A phenylalanine on a helix of shikimate kinase from Bacillales is the landmark of this binding site, with aromatic side chains of the starting nanobody gathered around its ring. The rest of the site mixes leucine-rich patches with arginines and glutamates.

Target sequence: MLDKPIVLIGFMGTGKSTVCRLLAERLGWSWKDTDEEIERREGRSIPDIFAESGEPAFRAIETQVLADLLDTPKIVLATGGGAVLAEANRQAMLEKGYVVALKAEREQIVSRVRNDPNRPLLQGDVEGNVARLLAARQNAYDFAHLTVDTTRLSAEAVVERIAAARLEAAGNAP

Starting nanobody (VHH): EVQLVESGGGLVQAGGSLRLSCVASGIDIGGLYMAWYRQPPGNERDWVATINFEFIAYADSVKGRFTVSRDNAKNTLYLQMNSLEPEDTATYYCWDRDNNIWGQGTLVTVSS

This is the structural model for those sequences.
């Protein structure tokens, strides 16, 4: 059985955190959220990292944390939605992990992020802001090994889909 | 074609204010990850401020003096710069990280 990390990528509101935890439980693996791990290692919030060290420093930290986590066997990673915008991050994910993109229809994403206290800057025109960001990111996750549309699936069904696809990819024979 | 065009730079006395604009065409910028950078004469480009869907952040050197905002109806990103200091002299650039597009820059000169 493959022990390489499973890396969840995708837009906000697609269920990455929930799927990450449930998939790790299903496999008996560990899990981490890359943004939470950055904050834990730095002892500061991401906005504070930006303010004190700048965006380029944050991006370097993000890349280093991702690289370190990708060297961990039997781990499921939930990544920040913007982590995929860096080429080095995409290459590391593809080289060392099984990359799964989660996507959902716009209405489902809007429903999940409306009134989300962690995303106050989307409020006001939530539907318009989500539509614009989705359009800008529409191809950002296409490099993944597997894409799962979560719109009409429970988190448990998404987990089973990923587990099955991973085993098929690992055991693939003509 | 996606383009970002900055304006609003100029000469201002120390303690003064300027508002920079970054007008986007070819995309709607609402909700996008946008940033302001500046390049002092003879120096590297420095990060100034970021606005995205989760937070707004400022470099310590400008915190409390600069404010980034966005007007979706005008498809424009703003940088309000108050209490300007000679050290703020630079060419200011807006950046759309999602599309990796930079503007041409607008020069701000702060005299003592």
């Amino acid at each position: 059985m493959l022990d390489k990390p499973i890396v969840l990528i995708g837009f906000m509101g697609t269920g990455k955190s929930t799927v990450c935890r449930l998939l790790a439980e299903r496999l008996g693996w560990s899990w981490k959220d890359t943004d939470e791990e950055i904050e834990r290692r730095e002892g500061r919030s991401i906005p504070d990292i930006f303010a004190e060290s700048g965006e380029p420093a944050f991006r370097a930290i993000e890349t280093q944390v991702l690289a370190d986590l990708l060297d961990t066997p039997k781990i499921v990673l939930a990544t920040g939605g913007g982590a995929v915008l860096a080429e080095a991050n995409r290459q590391a994910m593809l080289e060392k992990g099984y990359v799964v993109a989660l996507k959902a229809e716009r209405e489902q994403i809007v429903s999940r992020v409306r009134n989300d206290p962690n995303r106050p800057l989307l409020q006001g025109d939530v539907e318009g802001n989500v539509a614009r960001l989705l359009a800008a990111r529409q191809n950002a996750y296409d490099f993944a090994h597997l894409t799962v549309d979560t719109t009409r699936l429970s988190a448990e069904a998404v987990v089973e889909r990923i587990a099955a696809a991973r085993l098929e990819a690992a055991g693939n024979a003509p | 074609e996606v383009q970002l065009v900055e304006s609003g730079g100029g000469l201002v006395q120390a303690g003064g204010s300027l508002r920079l604009s970054c007008v986007a065409s070819g995309i709607d910028i609402g909700g996008l990850y946008m940033a302001w950078y500046r390049q002092p004469p003879g120096n590297e480009r420095d990060w100034v401020a970021t606005i995205n869907f989760e937070f707004i952040a400022y470099a310590d050197s400008v915190k409390g003096r600069f404010t980034v905002s966005r007007d979706n109806a005008k498809n424009t990103l703003y940088l309000q710069m108050n209490s300007l200091e000679p050290e703020d002299t630079a060419t200011y650039y807006c950046w759309d990280r999602d599309n990796n597009i930079w503007g041409q820059g607008t020069l701000v000169t702060v005299s003592s």

All structures and binding outcomes here come from computation, not from experiment. Residues are numbered sequentially along each chain, without an antibody numbering scheme.

The landmark is target Phe50, met at the start by binder Tyr33, Trp47, Thr50, Phe55 and Ala57. Each candidate is made from the best design so far and compared with it.

## Candidate 1: Glu54 to His

Binder Glu54, in CDR2, becomes His, and the result is expected to be a weaker binder than the start. The glutamate only grazes target Asn118, Arg119, Pro120 and Leu121, yet with histidine the nanobody cannot be placed reliably. A negative charge near Arg119 may help even without a salt bridge. Glu54 stays.

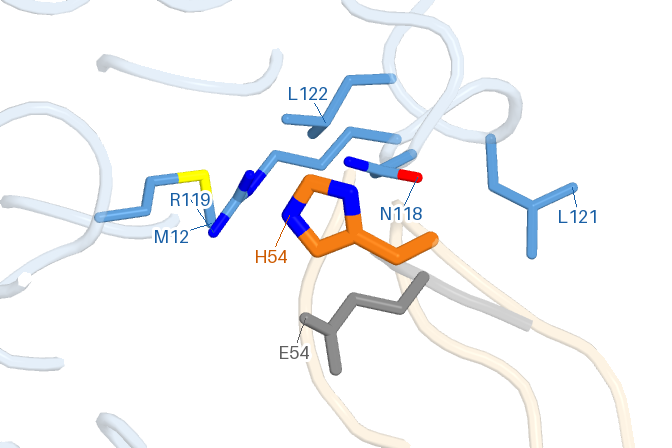
Glu54 to His, overlaid on the earlier pose, with the old side chain gray, the new one orange, and target Met12, Asn118, Arg119, Leu121 and Leu122 blue. The close-ups each come from a single predicted structure, whose polar contacts are dashed; some don't hold up in repeat predictions, and the text doesn't count them.

## Candidate 2: Glu54 to Leu, Trp95 to His

Pairing Glu54 to Leu in CDR2 with Trp95 to His in CDR3 is expected to give a weaker binder. Before the change, binder Glu54 skirts the stretch around target Arg119, and Trp95 brushes target Glu55. Afterwards there is no dependable pose. Losing the acid could again be the cause, but the two effects cannot be separated, and neither mutation is kept.

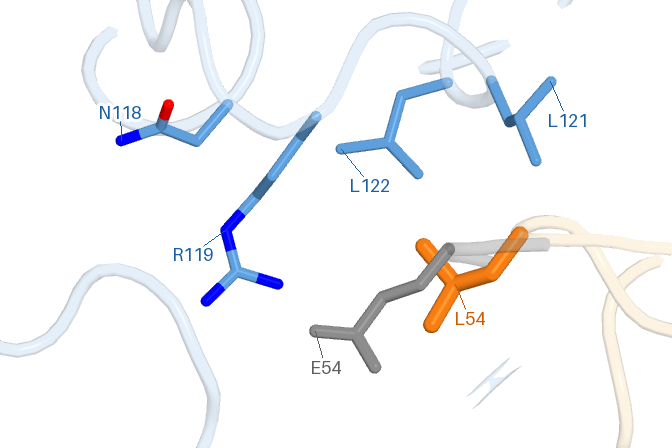
Glu54 to Leu beside target Asn118, Arg119, Leu121 and Leu122.

## Candidate 3: Phe53 to Tyr, Arg97 to Trp

With Phe53 to Tyr in CDR2 and Arg97 to Trp in CDR3, the nanobody is expected to be a weaker binder. Binder Phe53 rests against target Met12, Arg119, Leu122 and Leu133. Binder Arg97 lies along target Arg59 and Leu85 and hydrogen-bonds to the backbone of Gly82.

The variant's placement is too uncertain to assign new contacts. A hydroxyl in a largely nonpolar patch could be costly, as could trading a flexible, charged donor for a bulky ring. Both mutations are dropped.

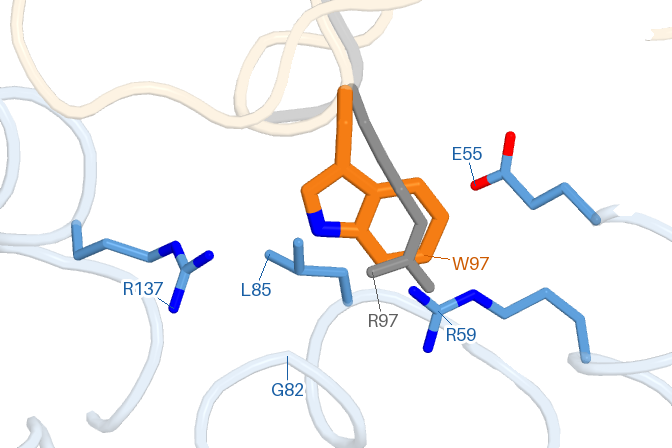
Arg97 to Trp, overlaid on the earlier pose, with target Glu55, Arg59, Gly82, Leu85 and Arg137.

## Candidate 4: Gly30 to Gln

A weaker binder is expected when Gly30, in CDR1, becomes Gln. The glycine makes faint contact with target Asn129, Arg132 and Leu133, and the variant has no convincing pose. Glutamine may crowd this helix, or the loop may need a backbone shape that glycine adopts more easily. The starting design stands.

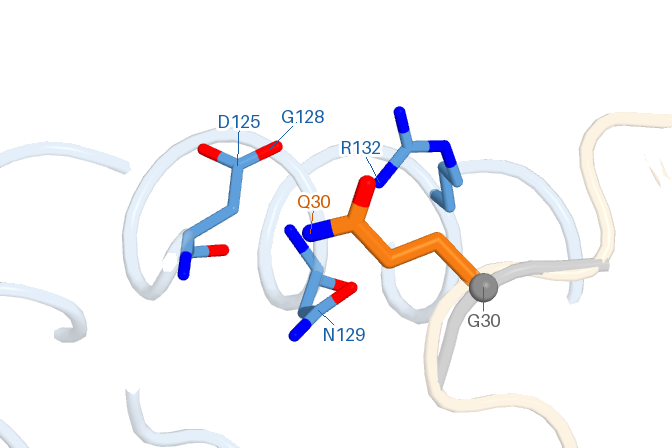
Gly30 to Gln, overlaid on the earlier pose, near target Asp125, Gly128, Asn129 and Arg132.

## Candidate 5: Asn52 to Tyr

Changing Asn52 to Tyr in CDR2 is expected to make the nanobody a weaker binder. The asparagine just reaches target Leu121, while the tyrosine variant yields no trustworthy arrangement. So light a contact does not explain the outcome, though a large ring might disturb the loop. Asn52 is retained.

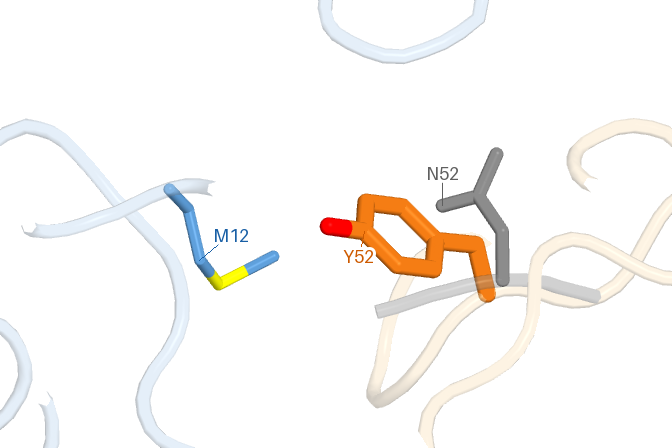
Asn52 to Tyr, shown with target Met12.

## Candidate 6: Asp98 to Phe

Asp98 to Phe, in CDR3, produces what is expected to be a stronger binder. The aspartate forms a salt bridge with target Arg137, whereas the phenylalanine settles against target Leu85, Leu133, Ala136 and Arg137. Elsewhere, binder Leu32 loses its packing with target Ala136, and binder Tyr33 its packing with target Arg59.

Covering this mostly nonpolar patch appears to outweigh those losses and the salt bridge, plausibly because water competes well for exposed charges. Phe98 is carried forward.

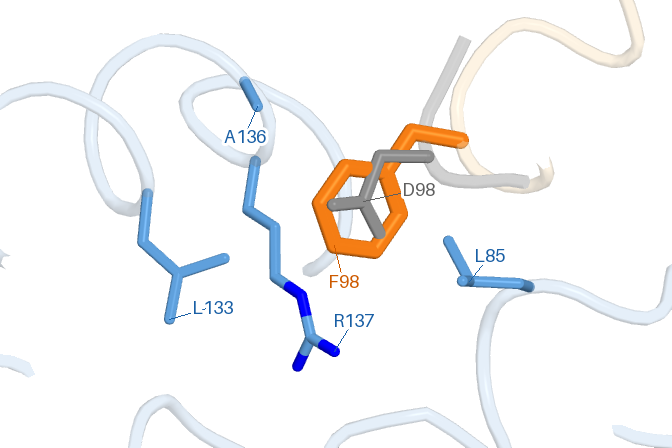
Asp98 to Phe among target Leu85, Leu133, Ala136 and Arg137.

## Candidate 7: Arg97 to Phe

Next door in CDR3, Arg97 becomes Phe, and this candidate is expected to be a much weaker binder. In the best design so far, Arg97 has a salt bridge to target Glu55, along with its hydrogen bond to Gly82 and its packing against Arg59 and Leu85. No reliable pose emerges with phenylalanine.

A phenyl ring can supply neither polar interaction, which suggests that these are worth more than any repulsion from nearby target Arg59. Arg97 stays.

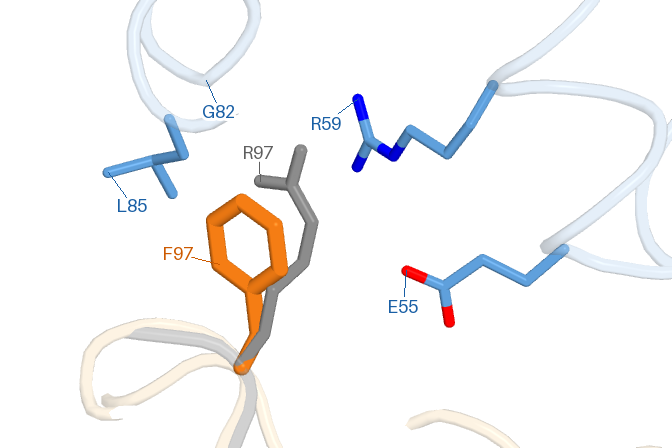
Arg97 to Phe, overlaid on the earlier pose, with target Glu55, Arg59, Gly82 and Leu85.

## Candidate 8: Tyr33 to Asp

Mutating Tyr33 to Asp in CDR1 is expected to yield a stronger binder. The tyrosine leans on target Phe50 and Glu55 and hydrogen-bonds to Glu55 and Arg59. Aspartate exchanges all this for a salt bridge to target Arg137, and binder Phe98 stops packing against target Leu133.

Arg137 has been without its original acidic partner since binder Asp98 was replaced, so Asp33 seems to restore that pairing from another loop. The benefit may therefore depend on the earlier mutation. Asp33 joins Phe98.

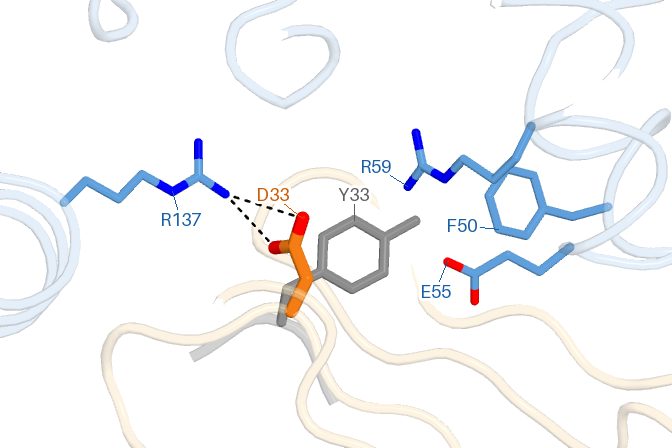
Tyr33 to Asp with target Phe50, Glu55, Arg59 and Arg137.

## Candidate 9: Phe53 to Ile

The candidate carrying Phe53 to Ile in CDR2 is expected to be a stronger binder. At this stage the phenylalanine contacts target Leu122, Asn129 and Leu133. Isoleucine keeps the leucines, trades Asn129 for Met12 and Arg119, and forms a backbone-to-backbone hydrogen bond with target Leu121. Binder Arg70 also gains a hydrogen bond to the Leu121 backbone.

The smaller, branched side chain probably lets the main chains approach while preserving hydrophobic contact. Ile53 is kept.

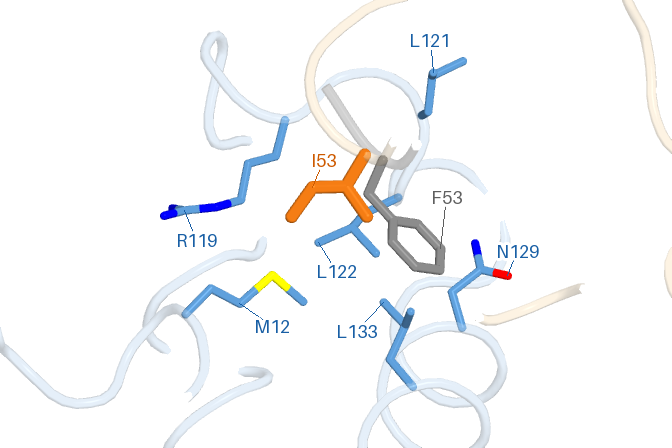
Phe53 to Ile among target Met12, Arg119, Leu121, Leu122, Asn129 and Leu133.

## Candidate 10: Asp28 to Asn, Tyr58 to Ile

Together, Asp28 to Asn in CDR1 and Tyr58 to Ile in CDR2 are expected to make a stronger binder. Binder Asn28 still lies against target Arg132 but lacks the aspartate's salt bridge. Position 58 only brushes target Ala51 with either side chain, and binder Arg70 loses its hydrogen bond to target Leu121.

These contacts do not account for the gain, and neither mutation can be credited alone. Both enter the best design so far.

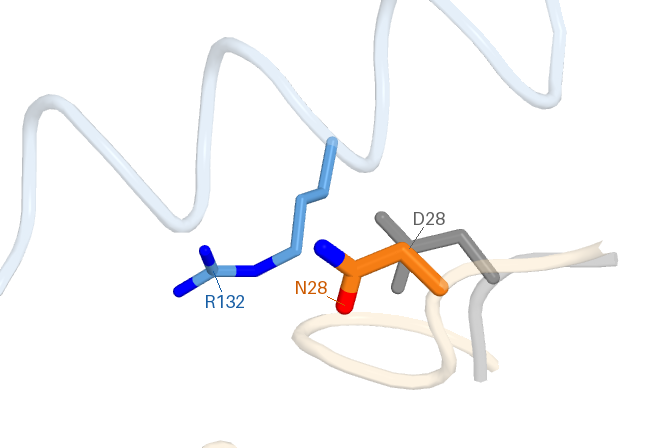
Asp28 to Asn beside target Arg132.

## Candidate 11: Asn28 to Trp, Asn52 to Leu

A much weaker binder is expected from Asn28 to Trp in CDR1 combined with Asn52 to Leu in CDR2. Tryptophan extends the contact with target Arg132 to Asn129 and Leu133. Position 52 goes from grazing target Leu121 to pressing on target Phe50, while binder Ile53 loses its backbone hydrogen bond to Leu121.

The added packing may pull CDR2 out of register, although either mutation could be responsible. Both are discarded.

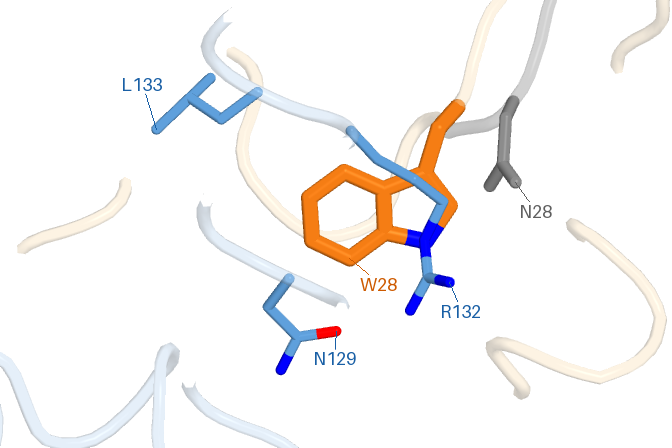
Asn28 to Trp with target Asn129, Arg132 and Leu133.

## Candidate 12: Gly31 to Asp

After Gly31 to Asp in CDR1, the design is expected to be a weaker binder. Glycine sits lightly by target Asn129 and Leu133, whereas aspartate meets target Ala136. Binder Ile53 loses both its packing with target Arg119 and its backbone bond to Leu121. Accommodating aspartate in one loop apparently unsettles another, and Gly31 is retained.

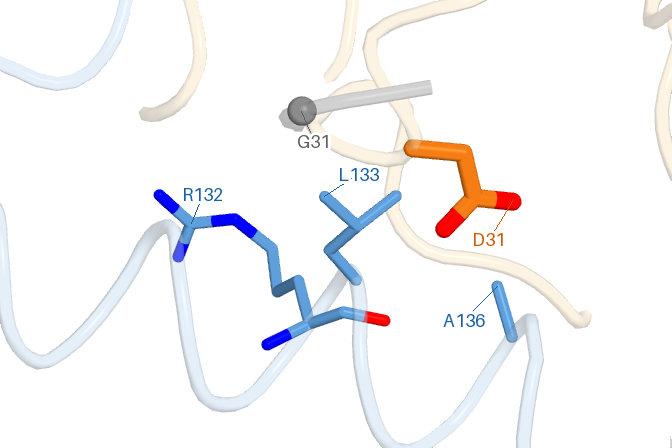
Gly31 to Asp near target Arg132, Leu133 and Ala136.

## Candidate 13: Ala59 to Ser

Ala59 to Ser, in CDR2, is expected to give a comparable binder. Both side chains merely skim target Ala51, so the hydroxyl seems to have little to do. New packing appears between binder Leu32 and target Ala136, and between binder Asn72 and target Arg132, without a clear predicted benefit. The mutation is not carried forward.

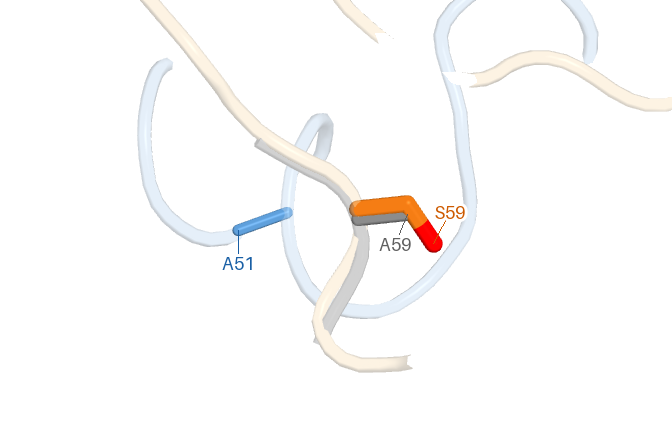
Ala59 to Ser beside target Ala51.

## Candidate 14: Gly31 to Val

With Gly31 to Val in CDR1, the nanobody is expected to be neither a stronger nor a weaker binder. Glycine's faint contacts with target Asn129 and Leu133 give way to a valine with no consistent partner. Binder Asp33 also loses its salt bridge to target Arg137.

The contacts do not explain why this loss is tolerated, which cautions against attributing the whole benefit of Asp33 to that bridge. Gly31 stays.

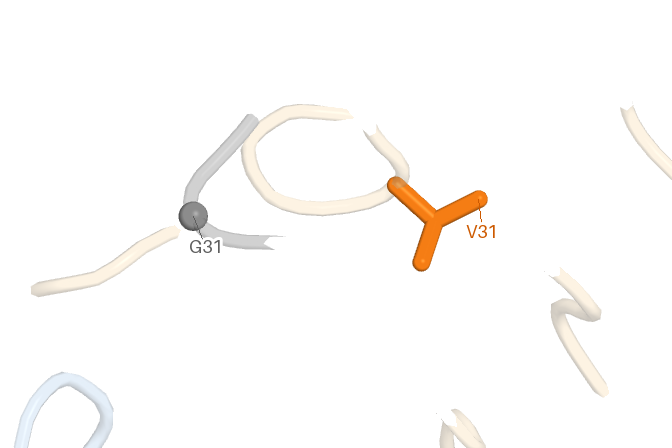
Gly31 to Val, with the old binder overlaid on the new pose and no target residue near enough to draw.

## Candidate 15: Asn28 to Gln

Lengthening Asn28 to Gln in CDR1 is expected to leave a binder of about the same strength. Each amide rests against target Arg132, suggesting room for an extra methylene but no reward for it. Asn28 remains.

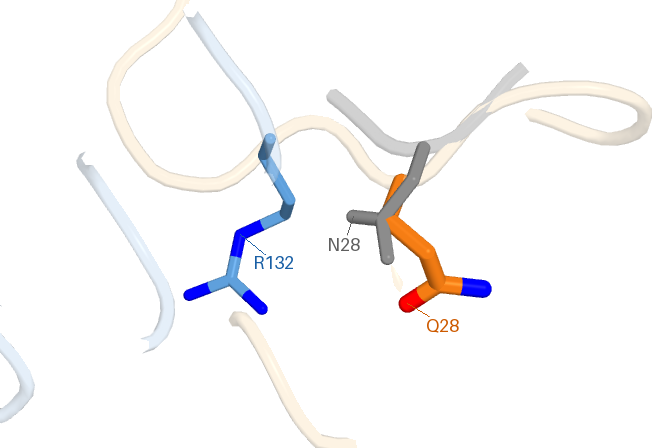
Asn28 to Gln beside target Arg132.

## The overall best design

Candidate 10 is the overall best and is expected to be a much stronger binder than the start, with a confidently predicted interface. It carries Asp28 to Asn, Tyr33 to Asp, Phe53 to Ile, Tyr58 to Ile and Asp98 to Phe.

Final sequence: EVQLVESGGGLVQAGGSLRLSCVASGINIGGLDMAWYRQPPGNERDWVATINIEFIAIADSVKGRFTVSRDNAKNTLYLQMNSLEPEDTATYYCWDRFNNIWGQGTLVTVSS

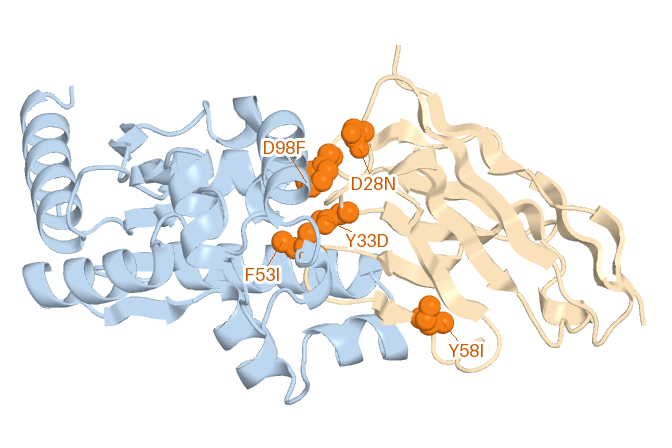
The whole final complex, with the target pale blue, the binder pale orange and side chains that differ from the start as orange spheres.

## What this target wants

The predictions favor hydrophobic side chains fitted to particular patches. Binder Phe98 suits the surface around target Leu85 and Ala136. A compact Ile53 suits target Met12, Leu122 and Leu133 while allowing a backbone bond to Leu121. Binder Trp47, Thr50, Phe55 and Ala57 surround target Phe50 in both the starting and final models, though no mutation tests them.

Among polar residues, the predictions favor binder Arg97 facing target Glu55 and Gyra-free backbone at Gly82, Asp33 near target Arg137, and Glu54 near target Arg119. A neutral amide at binder position 28 is sufficient beside target Arg132, although its advantage is seen only together with Ile58.

They disfavor an aromatic ring in place of binder Arg97, His or Leu at 54, Gln at 30, Asp at 31, and larger hydrophobic residues at 52, with some of this evidence coming from paired mutations. Extra contact is not a gain in itself: the candidates that add packing but lose the backbone bond between binder Ile53 and target Leu121 are expected to be weaker binders.